The target is a sigma-54 factor interaction domain-containing protein from a Gemmatimonadota bacterium, possibly just one domain of it: MPPLRDRREDVPLLVQHFSVLFGQEMGMDPPAWTDPAMAVLQAYHFPGNIRELKNIVERALIESAGEEMEPEHLHLRTARTPPDDTAAAKGRRHPSDGVQGRPHRGRR

The starting design is a 65-residue minibinder: SPMPERVVREIAEALSRGDASVLRRYSRSELRANKRAILEEFKRFMRARPDVPVSAFARFLRLVQ

Folding the sequences together gives this model.
């Protein structure tokens, strides 16, 4: 199955599917999605593929609280921000073992 | 009546960890009366962390419906 970034025409249907599904779980009617919000999703690369789209919709339903979906309700990762170091999230690393070790002494 | 902000934050924080057991400490009517405050605080936790689970919060929404 191709990654979602290679079948962007499916994104609107999947969004509606997930909105209905999660609206039922949360006891709310699924809100309408504005054209700008949908456009943001259709331009996104979905590094986490369908699982990521599902999570984006779930969080957006909570952010909008049942109101019409706007771009500000979307929490998207940027390719640049993950873990590298920005935050130190490090996708690379944690200090725990690594390596270089601890403050030991080492440098001891 | 309105819960103190500290209590609202404690509930939202527990829900942000996936802990729905916190909901048993309050009546449905107390939770419903504070639904908006709890939702707004939960959104702050979601904005602060990318991996906040939402299932406990969904149970809260259904409970106070």
């Amino acid at each position: 199955m191709p990654p979602l970034r290679d079948r962007r025409e499916d994104v609107p249907l999947l969004v509606q599917h997930f909105s209905v599904l999660f609206g039922q779980e949360m006891g709310m009617d699924p809100p309408a999605w504005t054209d700008p919000a949908m456009a943001v999703l259709q331009a996104y690369h979905f590094p986490g593929n369908i699982r990521e789209l599902k999570n984006i919709v779930e969080r957006a339903l909570i952010e909008s609280a049942g109101e019409e979906m706007e771009p500000e309700h979307l929490h998207l990762r940027t390719a640049r921000t993950p873990p590298d170091d920005t935050a130190a999230a490090k996708g690379r690393r944690h200090p725990s073992d690594g390596v270089q070790g601890r403050p030991h002494r080492g440098r001891r | 009546s309105p819960m103190p902000e500290r209590v609202v934050r404690e509930i939202a924080e527990a829900l942000s960890r996936g802990d729905a057991s916190v909901l048993r400490r309050y009546s449905r009517s107390e939770l419903r009366a504070n639904k908006r405050a709890i939702l707004e605080e939960f959104k702050r936790f979601m904005r602060a962390r990318p991996d906040v689970p939402v299932s406990a919060f969904a149970r809260f929404l259904r409970l106070v419906q």

The site centres on a target helix carrying Glu58, Arg59, Ile62 and Glu63. The binder's Phe42, Met46, Val54 and Phe57 gather around the hydrophobic Ile62, while its Lys43 and Arg47 reach the acidic Glu63. Nearby, Ala58 and Leu61 on the binder's fourth helix rest against target Met26.

All structures and binding effects here are computed predictions, not experimental measurements. Each design is made from, and compared with, the best one so far, called the reference.

## Design 1: Pro50Met

Pro50Met is predicted to leave the binder better able to bind the target, and it becomes the reference. Either residue at this loop position hydrogen bonds to target Arg59 through its backbone. The gain appears elsewhere, as binder Arg62 forms a hydrogen bond to the backbone of target Gln24. Removing proline's rigid ring may let the loop and the following helix settle differently.

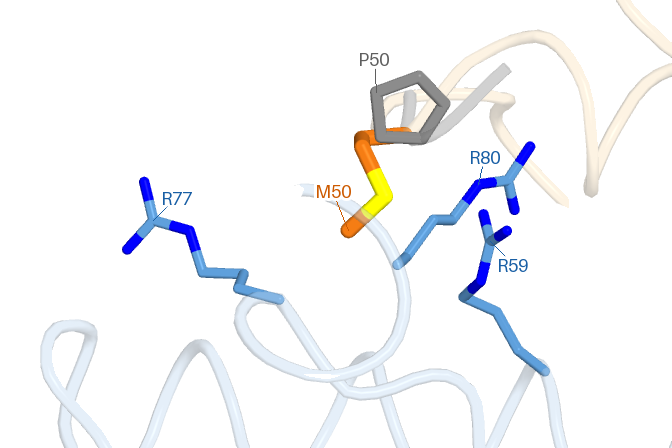
Pro50Met, with the old side chain in gray, the new one in orange, and target Arg59, Arg77 and Arg80 in blue. Throughout, dashed lines are the polar contacts of just the one model drawn; the text goes by what most predictions agree on, which may be fewer bonds.

## Design 2: Ala48Val

For Ala48Val, predicted affinity falls relative to the reference. Neither residue at this third-helix position keeps in contact with the target, although distant binder Gln65 loses touch with target Gly27. The contacts offer little explanation, but valine's branched side chain generally suits a helix less well. Ala48 stays.

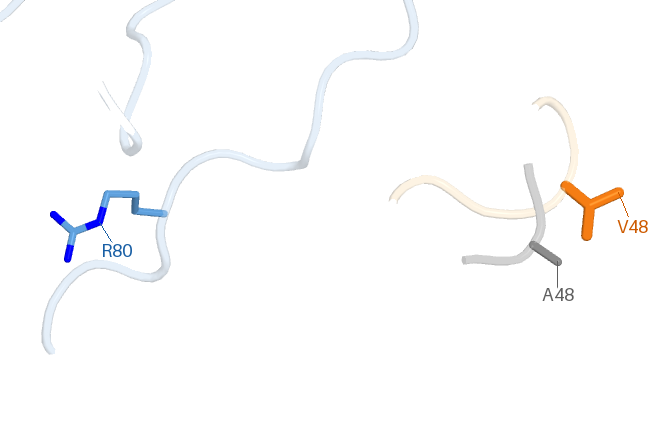
Ala48Val, shown with target Arg80.

## Design 3: Gln65Tyr

With Gln65Tyr in place, the binder is expected to underperform the reference by a wide margin. Gln65, the binder's last residue, lies against target Gly27, whereas the variant cannot be placed reliably on the target. An aromatic ring may be too bulky so close to this target loop, and glutamine is kept.

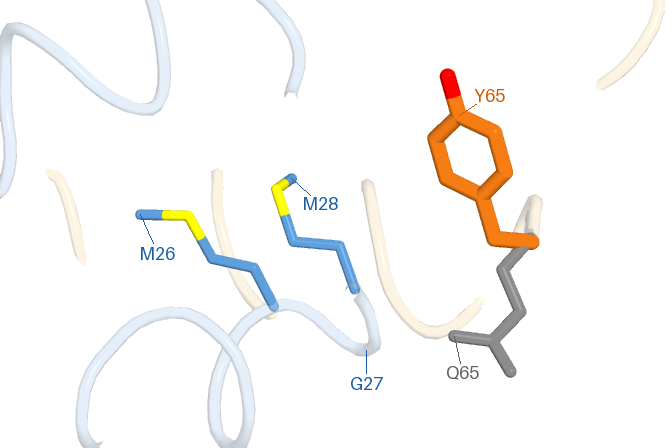
Gln65Tyr laid onto the earlier design's pose, with target Met26, Gly27 and Met28.

## Design 4: Lys43Arg + Met50Ala

Following Lys43Arg + Met50Ala, modelled binding is sharply reduced. In the reference, third-helix Lys43 leans on target Glu63 and hydrogen bonds to its backbone, while the backbone of binder Met50 bonds to target Arg59. No dependable complex emerges for the variant. Arginine keeps the charge but alters the shape, and alanine trims the loop side chain. Either could be responsible, and both are dropped.

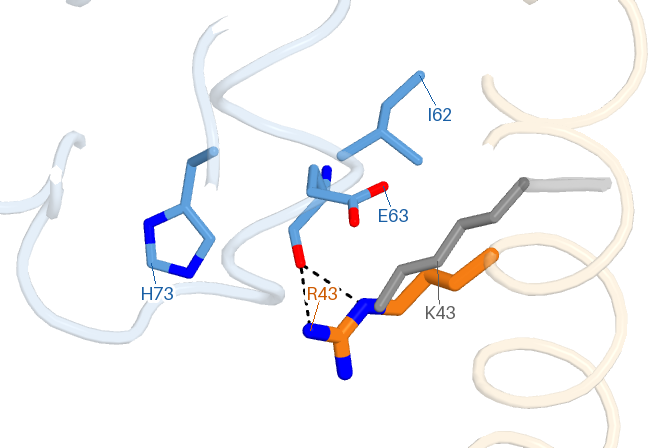
Lys43Arg, shown with target Ile62, Glu63 and His73.

## Design 5: Ala58Arg

Ala58Arg is predicted to leave the binder less able to bind. Binder Ala58 only grazes target Glu25 and Met26. Arginine presses against Met26 and forms a salt bridge with target Glu58, but binder Arg62 loses its hydrogen bond to target Gln24. Making room for the long side chain may cost more than the salt bridge returns, so alanine stays.

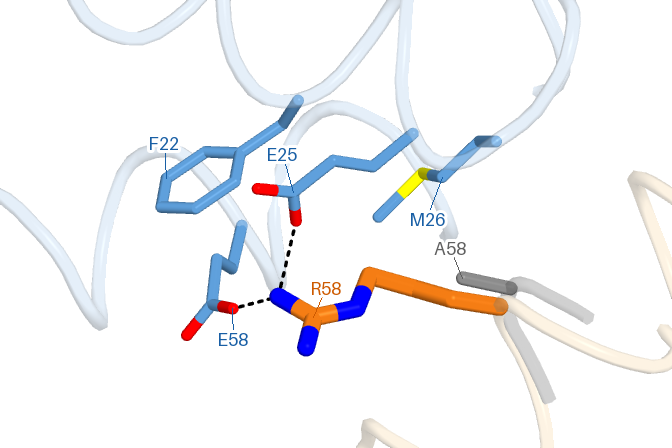
Ala58Arg, shown with target Phe22, Glu25, Met26 and Glu58.

## Design 6: Met46Tyr + Leu61Phe

For Met46Tyr + Leu61Phe, computed affinity rises, and both changes enter the reference. On the third helix, Tyr46 keeps methionine's contacts with target Arg59, Ile62 and Glu63 and adds a hydrogen bond to Glu63. On the fourth, Phe61 still covers target Met26 and now reaches target Ala65.

Binder Ala58 also settles against target Glu25, and binder Arg62 against target Met26 and Gly27, while binder Gln65 leaves Gly27. This comparison alone cannot say which change helps.

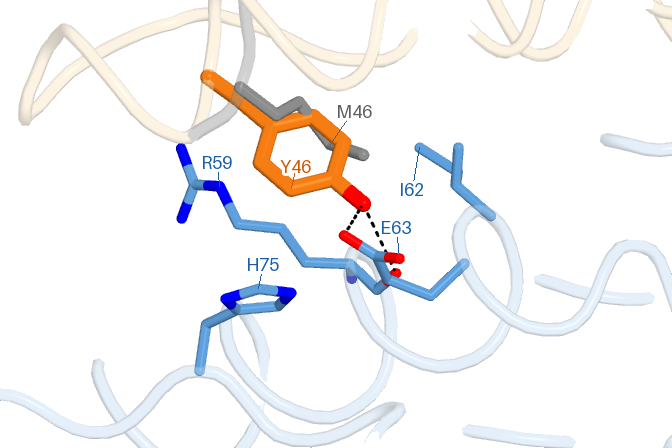
Met46Tyr, shown with target Arg59, Ile62, Glu63 and His75.

## Design 7: Phe57Leu

With Phe57Leu in place, the binder is predicted to fall far short of the reference. Phe57 extends from the fourth helix onto target Ile62, and with leucine the binding arrangement becomes uncertain. Both residues are hydrophobic, so the ring's size or flat shape probably matters. Phe57 is retained.

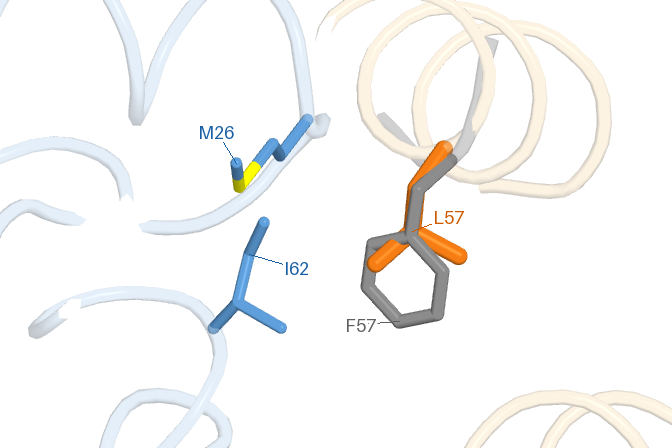
Phe57Leu, shown with target Met26 and Ile62.

## Design 8: Val52Leu

Following Val52Leu, predicted binding is reduced. The backbone of loop residue Val52 hydrogen bonds to target Arg59, which Leu52 only brushes. Arg59 gains a bond to the backbone of binder Arg49, suggesting that the longer side chain rearranges the loop into a less favorable shape. Valine stays.

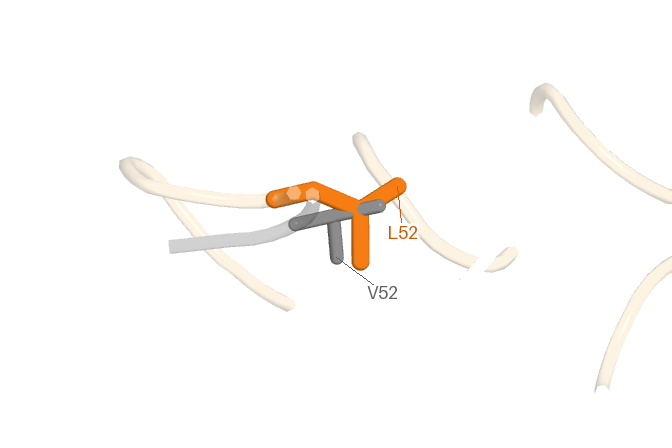
Val52Leu, with the old binder laid onto the new pose and no target residue near enough to draw.

## Design 9: Lys43Met

Lys43Met is expected to leave the binder much less able to bind. In this reference, Lys43 lies along target Ile62 and Glu63, with a hydrogen bond to the Glu63 backbone and a salt bridge to its side chain. The variant yields no trustworthy complex. Methionine has similar reach but lacks the charged amino group, which is the likely problem. Lysine is kept.

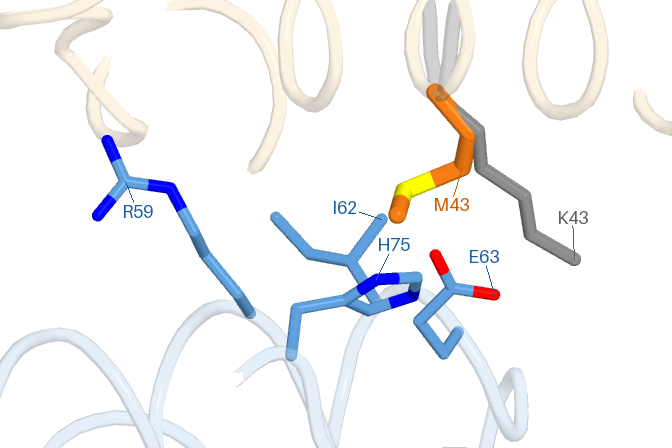
Lys43Met laid onto the earlier design's pose, with target Arg59, Ile62, Glu63 and His75.

## Design 10: Phe42Trp + Ser55Ala

For Phe42Trp + Ser55Ala, modelled affinity falls steeply. Third-helix Phe42 touches target Ile62, and the larger tryptophan also reaches Glu63. On the fourth helix, Ala55 gives up serine's faint contact with target Glu25.

The whole binder shifts. Its residues 49 to 52 pick up contacts with target Asn55 and Arg59, but its Tyr46 leaves target Arg59 and Ile62, and its Val54 leaves target Phe22. Crowding by tryptophan is plausible, though the changes are not tested separately. Neither is kept.

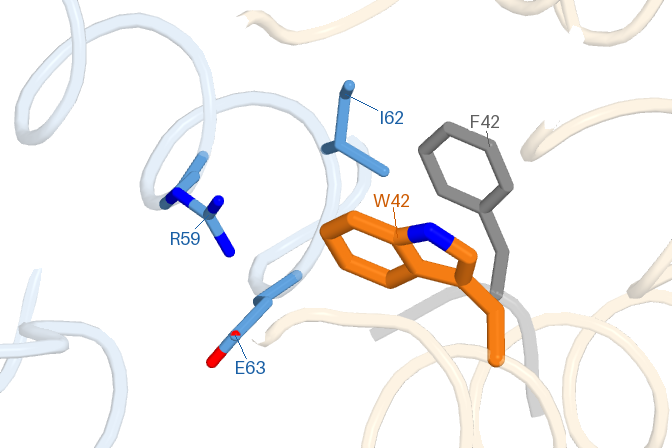
Phe42Trp, with the old binder laid onto the new pose and target Arg59, Ile62 and Glu63 drawn.

## Design 11: Ala58Leu

With Ala58Leu in place, the binder is predicted to trail far behind the reference. Binder Ala58 now nestles among target Phe22, Glu25 and Met26, and the leucine variant finds no convincing placement. The surroundings are largely hydrophobic but appear to offer little room. The change is dropped.

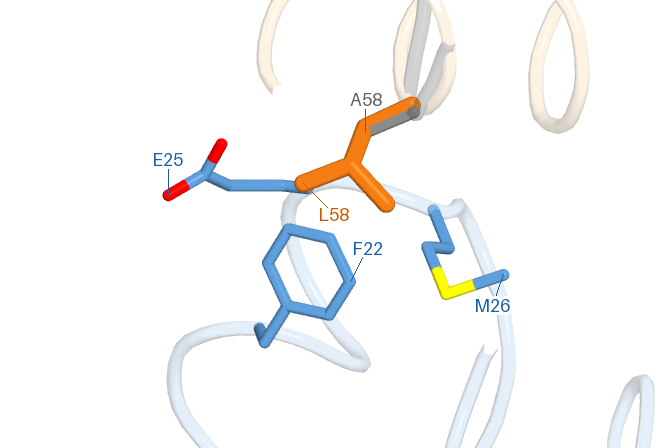
Ala58Leu laid onto the earlier design's pose, with target Phe22, Glu25 and Met26.

## Design 12: Tyr46Met

Following Tyr46Met, computed binding is greatly enhanced, and this becomes the reference. The restored methionine still lies across target Arg59, Ile62 and Glu63. Tyrosine's hydrogen bond to Glu63 disappears, as does one from binder Arg62 to the backbone of target Glu25.

Those losses do not explain the gain, but a flexible side chain may fit this surface better than a rigid ring. The binder now differs from design 1 only by Leu61Phe, which points to Phe61 as the useful part of design 6.

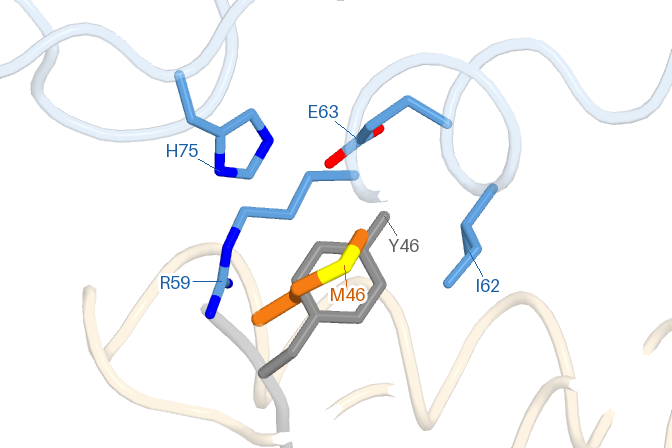
Tyr46Met, shown with target Arg59, Ile62, Glu63 and His75.

## Design 13: Ala58Leu

Ala58Leu, now alongside Met46, is predicted to leave the binder far less able to bind. Where alanine meets target Phe22, Glu25 and Met26, leucine keeps only Met26. Binder Val54 also loses target Phe22, and binder Arg62 loses its backbone hydrogen bond with target Met26. The extra bulk seems to prop the surfaces apart, and alanine stays.

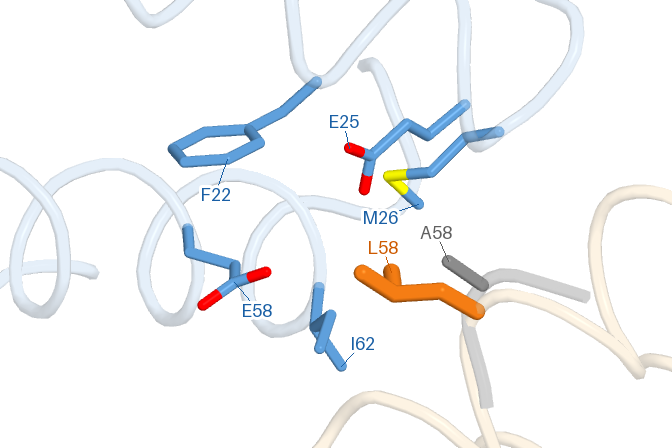
Ala58Leu, shown with target Phe22, Glu25, Met26, Glu58 and Ile62.

## Design 14: Arg62Glu

For Arg62Glu, predicted affinity stays about level. At this fourth-helix position, glutamate loses arginine's hydrogen bond to the backbone of target Gln24. It still rests against target Met26 and Gly27 and keeps the backbone-to-backbone bond with Met26. These shared contacts need no particular charge, which may explain why the reversal is tolerated. The reference keeps Arg62.

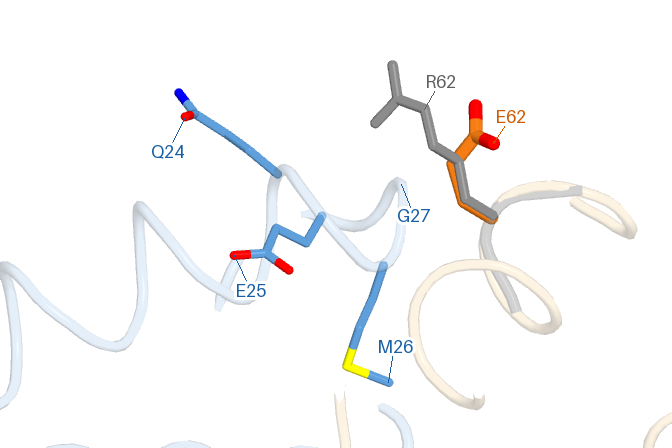
Arg62Glu, shown with target Gln24, Glu25, Met26 and Gly27.

## Design 15: Ala58Phe + Phe61Tyr

With Ala58Phe + Phe61Tyr in place, the binder is expected to underperform the reference. Binder Phe58 keeps alanine's contacts and adds target Glu58 and Ile62, while Tyr61 touches target Met28 as well as Met26. However, the backbones of binder Met50 and Arg62 lose their bonds to target Arg59 and Met26, respectively, and binder Val54 leaves target Phe22. The local gains seem to come at the expense of the wider fit. Neither change can be blamed alone, and both are dropped.

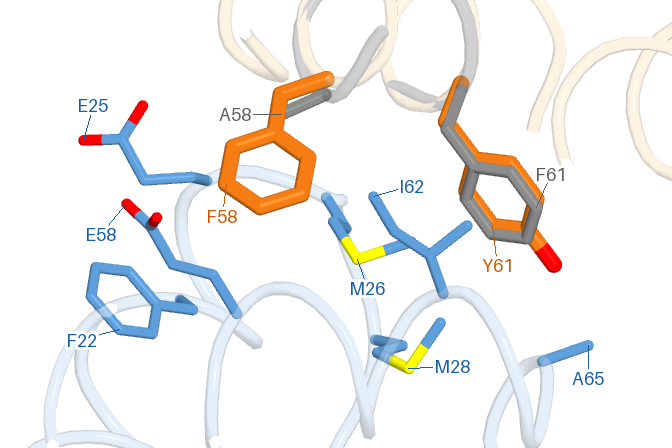
Ala58Phe + Phe61Tyr, shown with target Phe22, Glu25, Met26, Met28, Glu58, Ile62 and Ala65.

## Design 16: Lys43Asn + Phe57Ile

Following Lys43Asn + Phe57Ile, modelled binding is greatly reduced. Asn43 still hydrogen bonds to target Glu63 but no longer lies against it, and Ile57 still meets target Ile62. The binder moves, bringing its Val52, Val54 and Phe61 against target Glu58, Glu25 and Ile62, respectively. Meanwhile, binder Met46 comes away from Ile62 and Glu63, and binder Arg47 loses its salt bridge to Glu63. One or both smaller side chains may fail to hold the helices in position, and neither is kept.

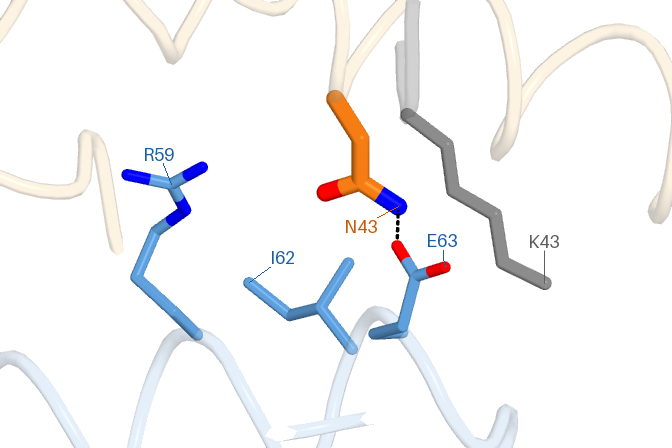
Lys43Asn, shown with target Arg59, Ile62 and Glu63.

## Design 17: Met46Gln + Phe61Leu

Met46Gln + Phe61Leu is predicted to leave the binder much less able to bind. In the reference, Met46 spans target Arg59, Ile62 and Glu63, and Phe61 covers target Met26. The variant's placement is too uncertain to read contacts from. Glutamine's polar amide and leucine's smaller surface could each weaken hydrophobic packing, but their effects cannot be separated. The reference stands.

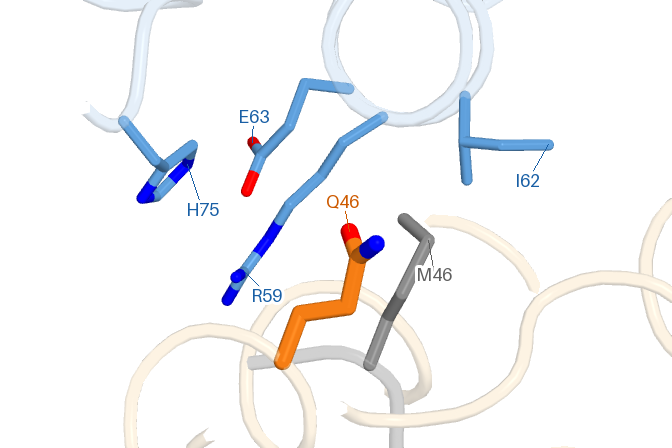
Met46Gln, shown with target Arg59, Ile62, Glu63 and His75.

## What this target wants

The best binder is design 12, which carries Pro50Met + Leu61Phe and is predicted to bind far better than the start: SPMPERVVREIAEALSRGDASVLRRYSRSELRANKRAILEEFKRFMRARMDVPVSAFARFFRLVQ

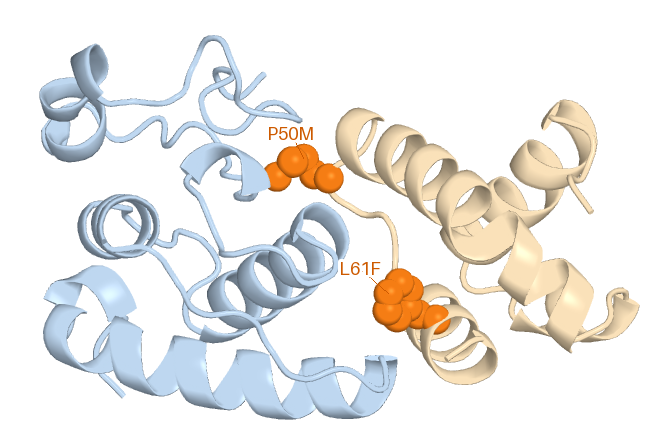
The final complex, with the target in pale blue, the binder in pale orange and the side chains changed by Pro50Met + Leu61Phe as orange spheres.

The predictions favor a hydrophobic cluster around target Ile62, built from binder Phe42, Met46, Val54 and Phe57. Position 57 appears to need its ring, and flexible methionine suits 46 better than tyrosine. Beside them, the binder's positively charged Lys43 and Arg47 hold target Glu63. The binder loop offers backbone hydrogen bonds to target Arg59, with methionine favored over proline at 50 and valine over leucine at 52.

Around target Met26, the predictions favor a small alanine at binder position 58 and an aromatic phenylalanine at 61, while 62 accepts either charge. They argue against bulk at 58, methionine in place of Lys43, valine at 48 and tyrosine at 65. They also argue against adding a salt bridge or extra packing when it disturbs the fit elsewhere.